Q: The target is actin-related protein 2/3 complex subunit 3, from Amniota: MPSGTPLIAYHSSLMDPDTKLIGNMALLPIRSQFKGPAPRETKDTDIVDEAIYYFKANVFFKNYEIKNEADRTLIYITLYISECLKKLQKCNSKSQGEKEMYTLGITNFPIPGEPGFPLNAIYAKPANKQEDEVMRAYLQQLRQETGLRLCEKVFDPQNDKPSKWWTCFVKRQFMNKSLSGPGQ

The starting minibinder is: SLEESFKKLLESDSEKEQKKMLKELLKKNEPDDVLDVMRKNVNEIPIEKLFMFFDVIKKHLDQ

Structure prediction before any mutation:
């Protein structure tokens, strides 16, 4: 690699010509048992896998250049992972973590266009009520799947506690934004 | 200082030396502070080096 050339953050590799959009976010397929509008993913890796894999590197960046609409979906999940870790770090068991992630996944976070959504400047609001309902349901489905998968990765099987390898990233704030902070 | 030590770490040409220096920083400093310094310098860290540093940090935290 060239010395002295900074590397940019990871970007999604999952945008296809056939990918549907909701607002200016990609409505990407996921492997999920949760009810929702996401198409069924048949590949090995979906956007939730990408977000979890890239999280520790991407969370360091306060500036992130969006390459395409899949990056907006990646950004959302990345911000949500931070919310998950805030809760999971306080859990004393994987079972408690699973309950916390269930509750958090169905929490009514703001969507693009609403007060409290942190990145309204770079996300498009829903064009109409139908799009609003689909966007809200899709984001909830992403949250539910992310929380489920994080519980499998965060809890150390030896002691049933959240691993320090995950909780040490709680203070890192992607794009200096938070889904639970004051709106931007 | 920690920031000066980390910048000297980045200037090293040797992966083995970088791992050694990072292990020493983790002994003397809280992991949270080391991660903050890494974040401040993230644009100067090639991605494969970042993952190598993460591997060292993970192993330190697993002890």
């Amino acid at each position: 690699m060239p010395s002295g050339t900074p590397l940019i953050a990871y970007h999604s590799s999952l945008m296809d010509p056939d990918t549907k959009l909701i607002g200016n976010m990609a409505l990407l397929p996921i492997r999920s048992q949760f009810k929702g509008p996401a198409p069924r993913e048949t590949k090995d890796t979906d956007i939730v896998d990408e977000a979890i894999y890239y999280f520790k590197a991407n969370v360091f960046f306060k500036n992130y250049e969006i390459k395409n609409e899949a990056d907006r979906t990646l950004i959302y999940i990345t911000l949500y992972i931070s919310e998950c870790l805030k809760k999971l770090q306080k859990c004393n068991s994987k079972s408690q973590g699973e309950k916390e992630m269930y509750t958090l996944g169905i929490t009514n976070f703001p969507i693009p266009g609403e007060p409290g959504f942190p990145l309204n400047a770079i996300y498009a609001k829903p064009a109409n009520k139908q799009e609003d309902e689909v966007m809200r349901a899709y984001l909830q489905q992403l949250r539910q799947e992310t929380g489920l998968r994080l519980c499998e990765k965060v809890f150390d099987p030896q002691n049933d506690k959240p691993s320090k390898w995950w909780t040490c990233f709680v203070k890192r704030q992607f794009m200096n934004k938070s889904l639970s902070g004051p709106g931007q | 200082s920690l920031e000066e030590s980390f910048k000297k770490l980045l200037e090293s040409d040797s992966e083995k030396e970088q791992k050694k220096m990072l292990k020493e920083l983790l002994k003397k400093n809280e992991p949270d502070d080391v991660l903050d310094v890494m974040r401040k310098n993230v644009n100067e860290i090639p991605i494969e080096k970042l993952f190598m540093f993460f591997d060292v940090i993970k192993k330190h935290l697993d002890q």

A: All structures and binding effects here come from a prediction model, with none measured in a laboratory.

Q: The first mutant is D32E + P46A + L61H. Binder D32 forms salt bridges with target K171 and R172, P46 has no steady contact, and L61 rests against target K164, W165 and C168. What happens?

A: Computed binding goes down sharply, and the binder has no reliable placement. Polar histidine may suit the surface around W165 poorly, but the swaps cannot be judged separately.

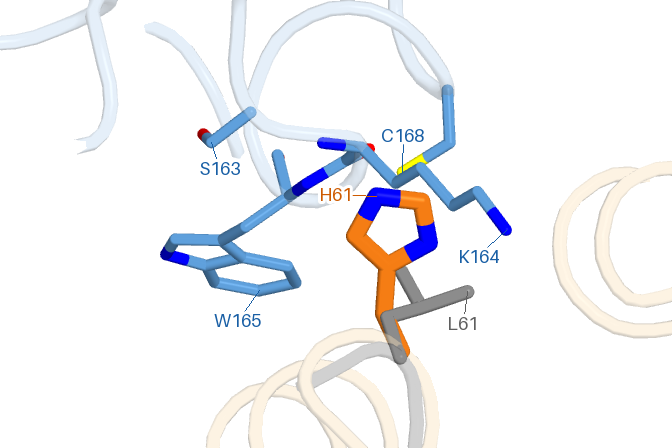
L61H overlaid on the parent's pose near target K164, W165 and C168, with the old side chain gray, the new one orange and target residues blue. Each close-up shows one of several predicted models, with close polar atoms joined by dashes; some don't hold up in repeat predictions, and the text doesn't count them.

Q: What about D32K alone, at the aspartate paired with target K171 and R172?

A: It is expected to be a weaker binder, so the starting design remains the parent. The pose is uncertain, but lysine probably replaces attraction to those positive residues with repulsion.

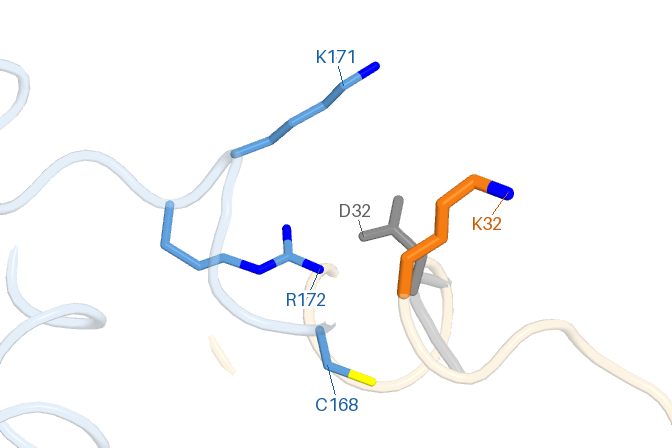
D32K beside target C168, K171 and R172.

Q: Binder L50 lies against target A57. How does L50S fare?

A: Computed binding goes down, and the docking becomes doubtful. Small, polar serine presumably cannot cover the alanine as leucine does.

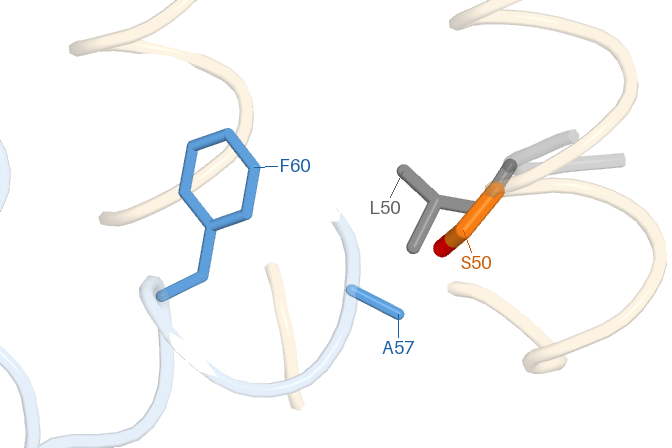
L50S with target A57 and F60.

Q: Next is L35R + F54Y + I57L. L35 touches target F60, C168, F169 and R172; F54 sits among target K56, A57, F60, W165 and F169; I57 meets target W165.

A: A much weaker binder is expected, with no trustworthy pose. Putting a charge and a hydroxyl into a largely hydrophobic patch could be costly, especially with arginine facing target R172.

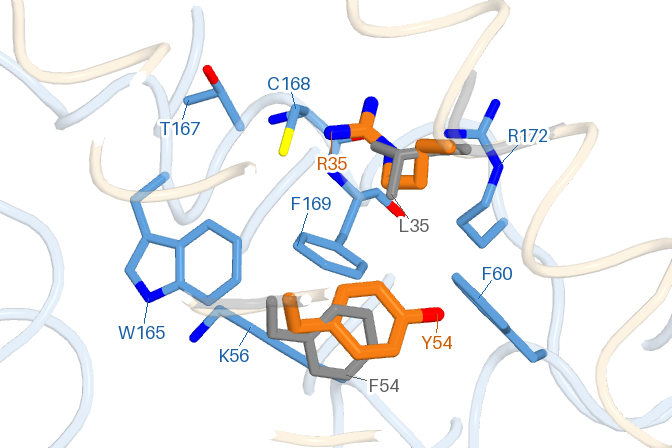
F54Y and L35R overlaid on the parent's pose near target F60, W165, F169 and R172.

Q: And D36F + I47V + F54Y? D36 pairs with target R172, I47 contacts target L7 and Y10, and F54 occupies the patch around target F60 and W165.

A: Computed binding drops steeply, leaving the arrangement unresolved. D36F removes a salt-bridging charge and valine has less reach, so tyrosine need not be the cause.

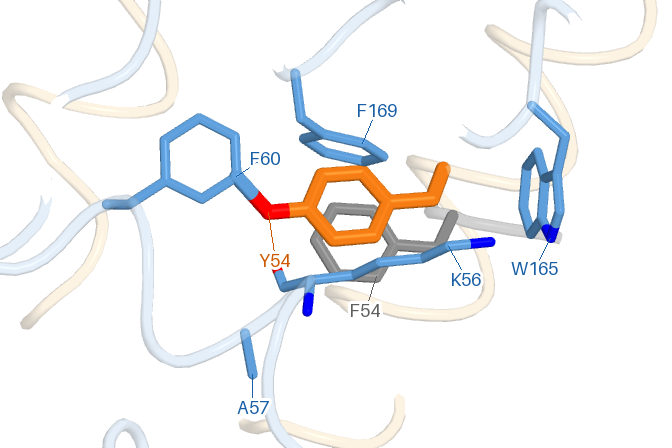
F54Y among target K56, A57, F60, W165 and F169.

Q: D32I + L35V + F54I changes the partner of target K171 and R172, plus both residues touching target F60 and F169. What follows?

A: This mutant is expected to bind more weakly, and its position is unclear. The lost charge may matter, as may valine's shorter reach and the lower helix preference of these beta-branched residues.

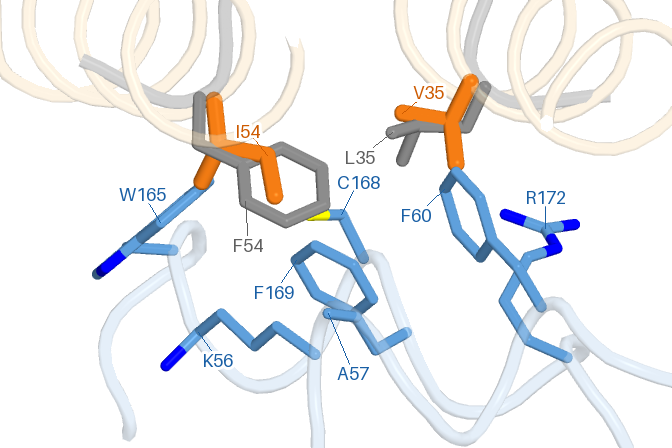
F54I and L35V overlaid on the parent's pose near target F60, W165, C168 and F169.

Q: In M38L + I47Y + L61E, the old residues touch target F60, target L7 and Y10, and target K164, W165 and C168, respectively. The result?

A: Computed binding goes far down, without a dependable pose. Tyrosine might crowd its site, or glutamate might be a poor cover for W165.

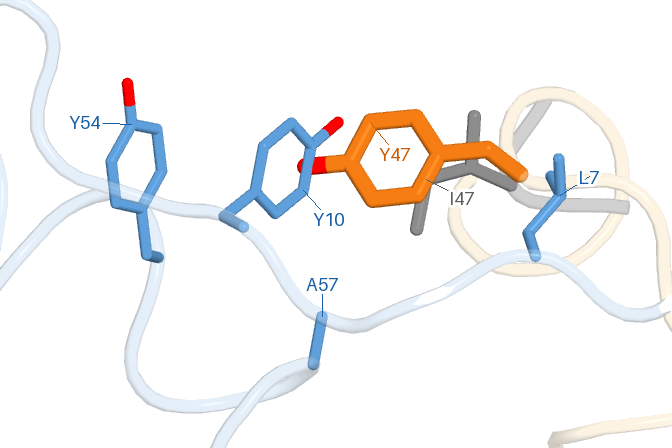
I47Y overlaid on the parent's pose beside target L7, Y10, Y54 and A57.

Q: Take L35F + M38A + L61E. Both L35 and M38 lean on target F60, while L61 leans on target W165 and its neighbors.

A: The expectation is a far weaker binder that the model cannot place securely. Reshaping the contact with F60 and adding charge near W165 are both plausible causes.

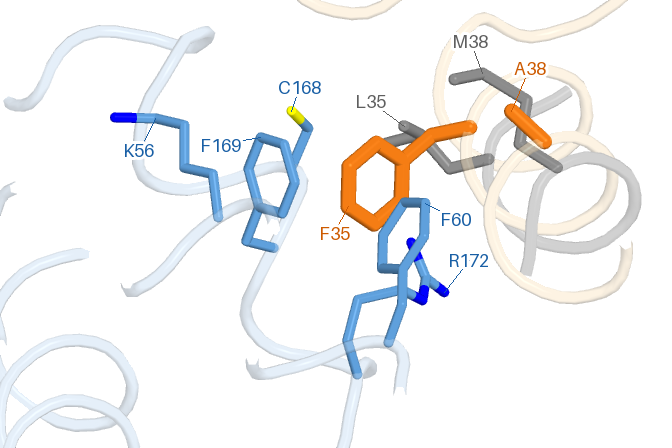
L35F and M38A overlaid on the parent's pose near target F60, C168 and F169.

Q: What does N43F + E48R + F54L do? N43 grazes target P6 and F61, E48 has no regular partner, and F54 nestles by target F60, W165 and F169.

A: Computed binding falls. With no firm pose and several changes at once, the contacts offer no explanation.

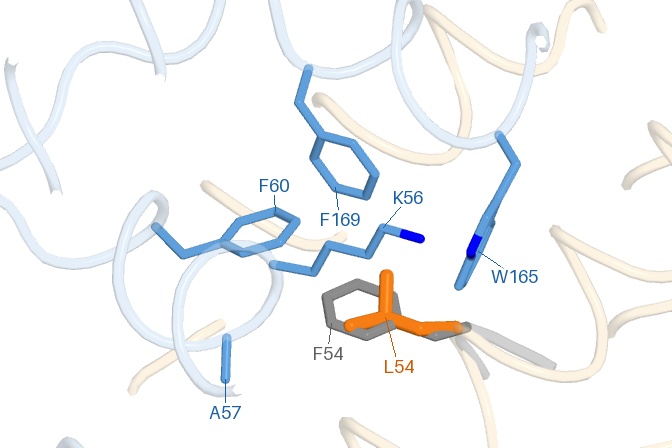
F54L among target K56, A57, F60, W165 and F169.

Q: Now E44D + I57E + K58D. E44 only brushes target P6, whereas I57 and K58 both lie against target W165.

A: It is expected to be a weaker binder, of uncertain orientation. Carboxylates are probably poor replacements for hydrocarbon against a tryptophan ring.

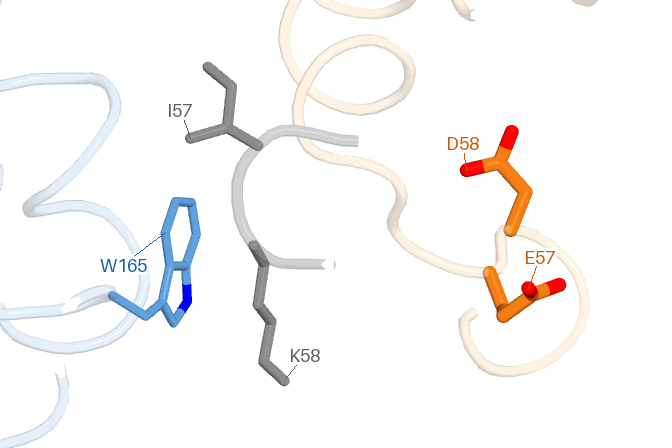
I57E and K58D overlaid on the parent's pose beside target W165.

Q: Consider R39V + N43D + F54W. R39 hydrogen-bonds to target N176 and the backbone of target F60 and Q173, and also rests on F60. N43 skims target P6 and F61, and F54 fills the patch by target W165.

A: Computed binding goes down a long way, and no convincing complex emerges. Valine cannot make side-chain hydrogen bonds, and tryptophan may be too bulky.

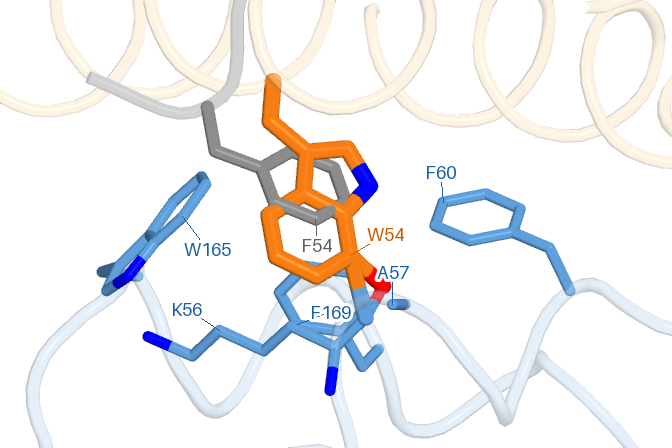
F54W with target K56, A57, F60, W165 and F169.

Q: K58L is a single swap at a lysine lying against target W165. What is the prediction?

A: A much weaker binder, with no settled pose, so hydrophobicity alone does not seem sufficient here. Lysine's long chain and positive tip may suit the ring, though that is an inference.

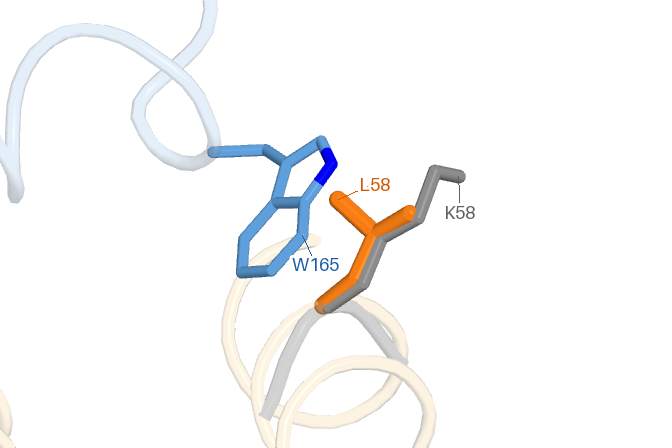
K58L overlaid on the parent's pose next to target W165.

Q: How about D32Y + R39V + L61Q? These replace the salt bridges to target K171 and R172, the hydrogen bonder at target F60, Q173 and N176, and the leucine by target W165.

A: Computed binding declines heavily, and the placement is unreliable. Each swap changes the chemistry of an existing contact, so the losses may add up.

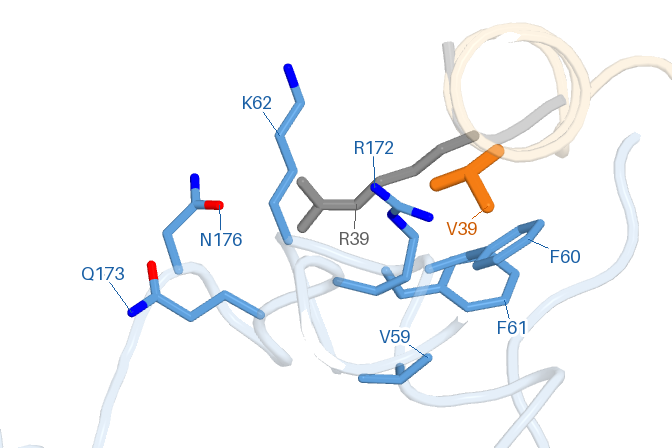
R39V overlaid on the parent's pose near target F60, Q173 and N176.

Q: Then there is R39P + E44D + E48M. R39 bonds to target F60, Q173 and N176, E44 hardly reaches target P6, and E48 has no lasting contact.

A: Weaker binding is expected, with the pose in doubt. Proline gives up those hydrogen bonds and could distort the binder's third helix.

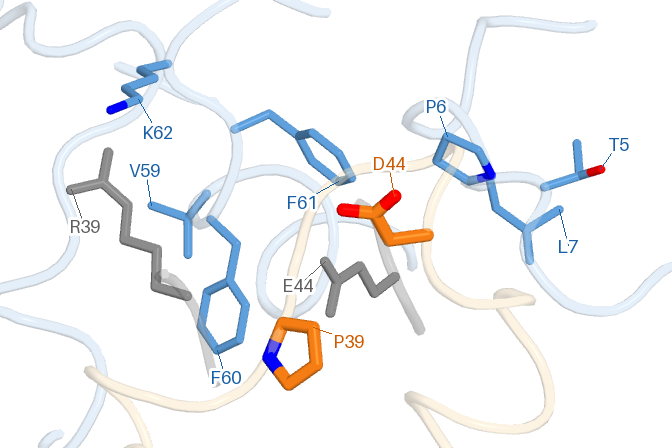
R39P and E44D overlaid on the parent's pose near target P6, F60 and F61.

Q: V42, in a binder loop, sits against target F60 and F61. What does V42I give?

A: Computed binding goes up, and this mutant becomes the parent. I42 touches the same rings, while binder M38 slips mostly away from F60. The extra carbon probably fills the space beside the phenylalanines better.

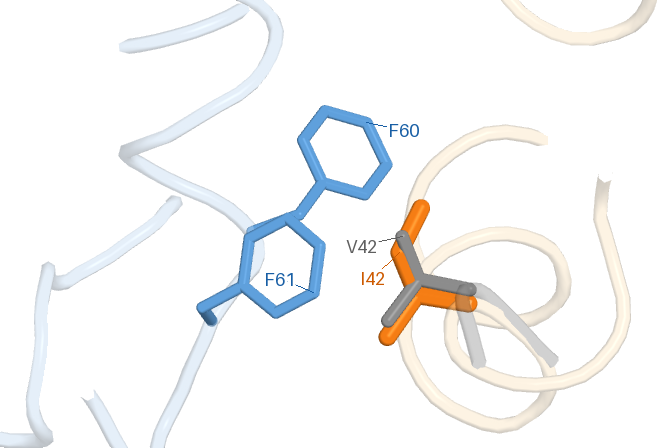
V42I against target F60 and F61.

Q: On that parent comes P31I + R39Q + D62E. Neither P31 nor D62 has a steady contact. R39 keeps its hydrogen bonds to target F60, Q173 and N176 and lies against target F60 and K62.

A: This is expected to be a much stronger binder, and all three swaps carry forward. Q39 still rests on F60 and bonds to its backbone, but trades Q173 and N176 for target R172, which loses its salt bridge to binder D32. I31 grazes target C168, and E62 has no steady partner.

Neutral glutamine may suit the positive surroundings of target K62 and R172 while preserving the backbone bond. Replacing proline could also affect the helix, so no single swap gets the credit.

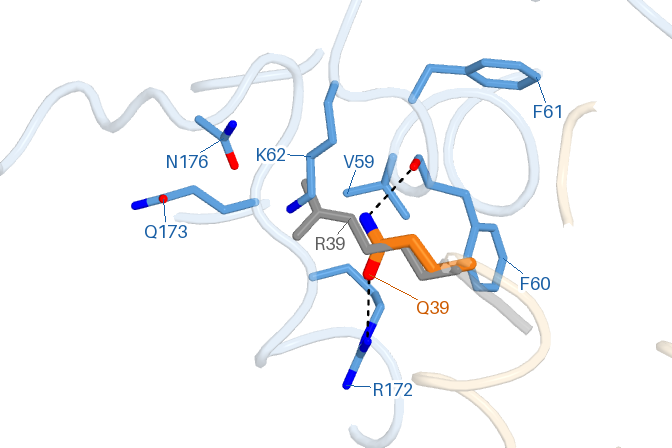
R39Q among target F60, K62, R172, Q173 and N176.

Q: Next, M38V + F51I + F54L. M38 now only skims target F60, F51 meets target Y10, and F54 contacts target K56, A57, F60, W165 and F169.

A: Computed binding rises, making this the new parent. V38 sits against F60, I51 and L54 keep their predecessors' partners, and binder L50 now reaches F60 too. Smaller aliphatic side chains may let the helices settle around that ring. F54L also appeared in a mutant with lower computed binding, so its own effect is unresolved.

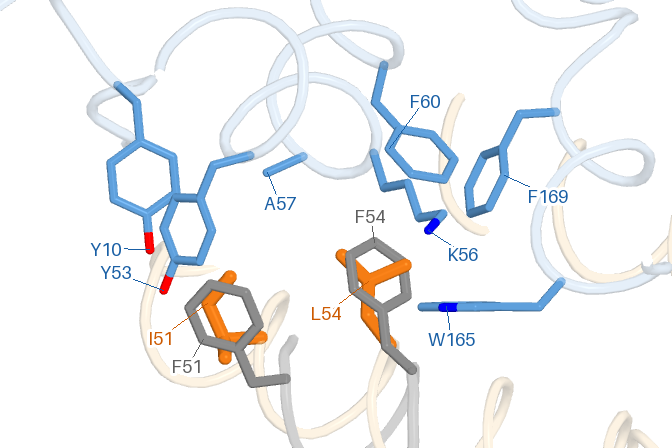
F54L and F51I with target Y10, F60, W165 and F169.

Q: What of E11Y + V38Y + K58Q? E11 has no stable contact, V38 touches target F60, and K58 touches target W165.

A: Computed binding goes down greatly, and the parent stays. Y38 and Q58 keep those partners, Y11 finds none, and binder D32 gains a backbone hydrogen bond with target R172. However, binder I47 loses target Y10, and L50 loses target A57 and F60. Bulky Y38 may wedge the surfaces apart, and losing the charge at 58 may contribute.

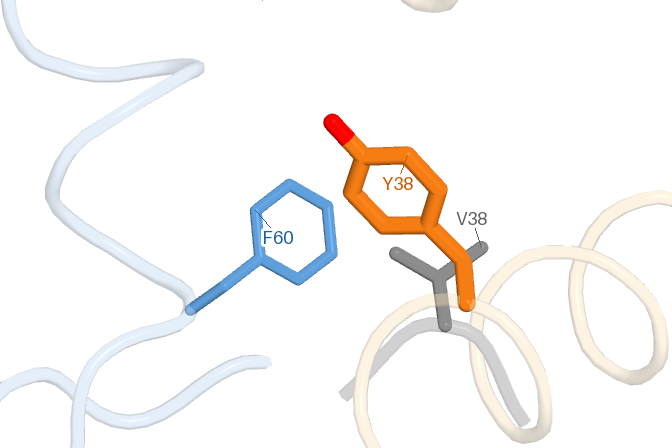
V38Y beside target F60.

Q: Which design comes out best overall?

A: The one carrying P31I + M38V + R39Q + V42I + F51I + F54L + D62E. It has a confidently modelled interface and is expected to be a far stronger binder than the start. Its sequence is: SLEESFKKLLESDSEKEQKKMLKELLKKNEIDDVLDVVQKNINEIPIEKLIMFLDVIKKHLEQ

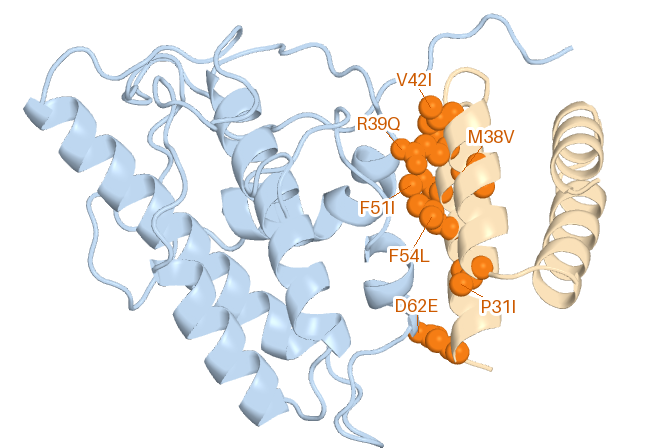
The final complex, with the target pale blue, the binder pale orange and side chains differing from the start as orange spheres.

Q: What does this target want from a binder?

A: The predictions favor medium-sized aliphatic side chains against its aromatic surface. Binder L35, V38, I42, L50 and L54 surround target F60; I47 and I51 meet target Y10; and L54, I57 and L61 cover target W165, alongside K58. At the polar edge, they favor aspartates at binder 32 and 36 for target K171 and R172, and glutamine at 39 to bond with R172 and the F60 backbone.

The clearest things to avoid, from single swaps, are lysine at binder 32, serine at 50 and leucine at 58. Combined swaps suggest, less certainly, avoiding charged or polar residues at 35, 57 and 61, large aromatics at 38, 47 and 54, and side chains at 39 that cannot hydrogen-bond.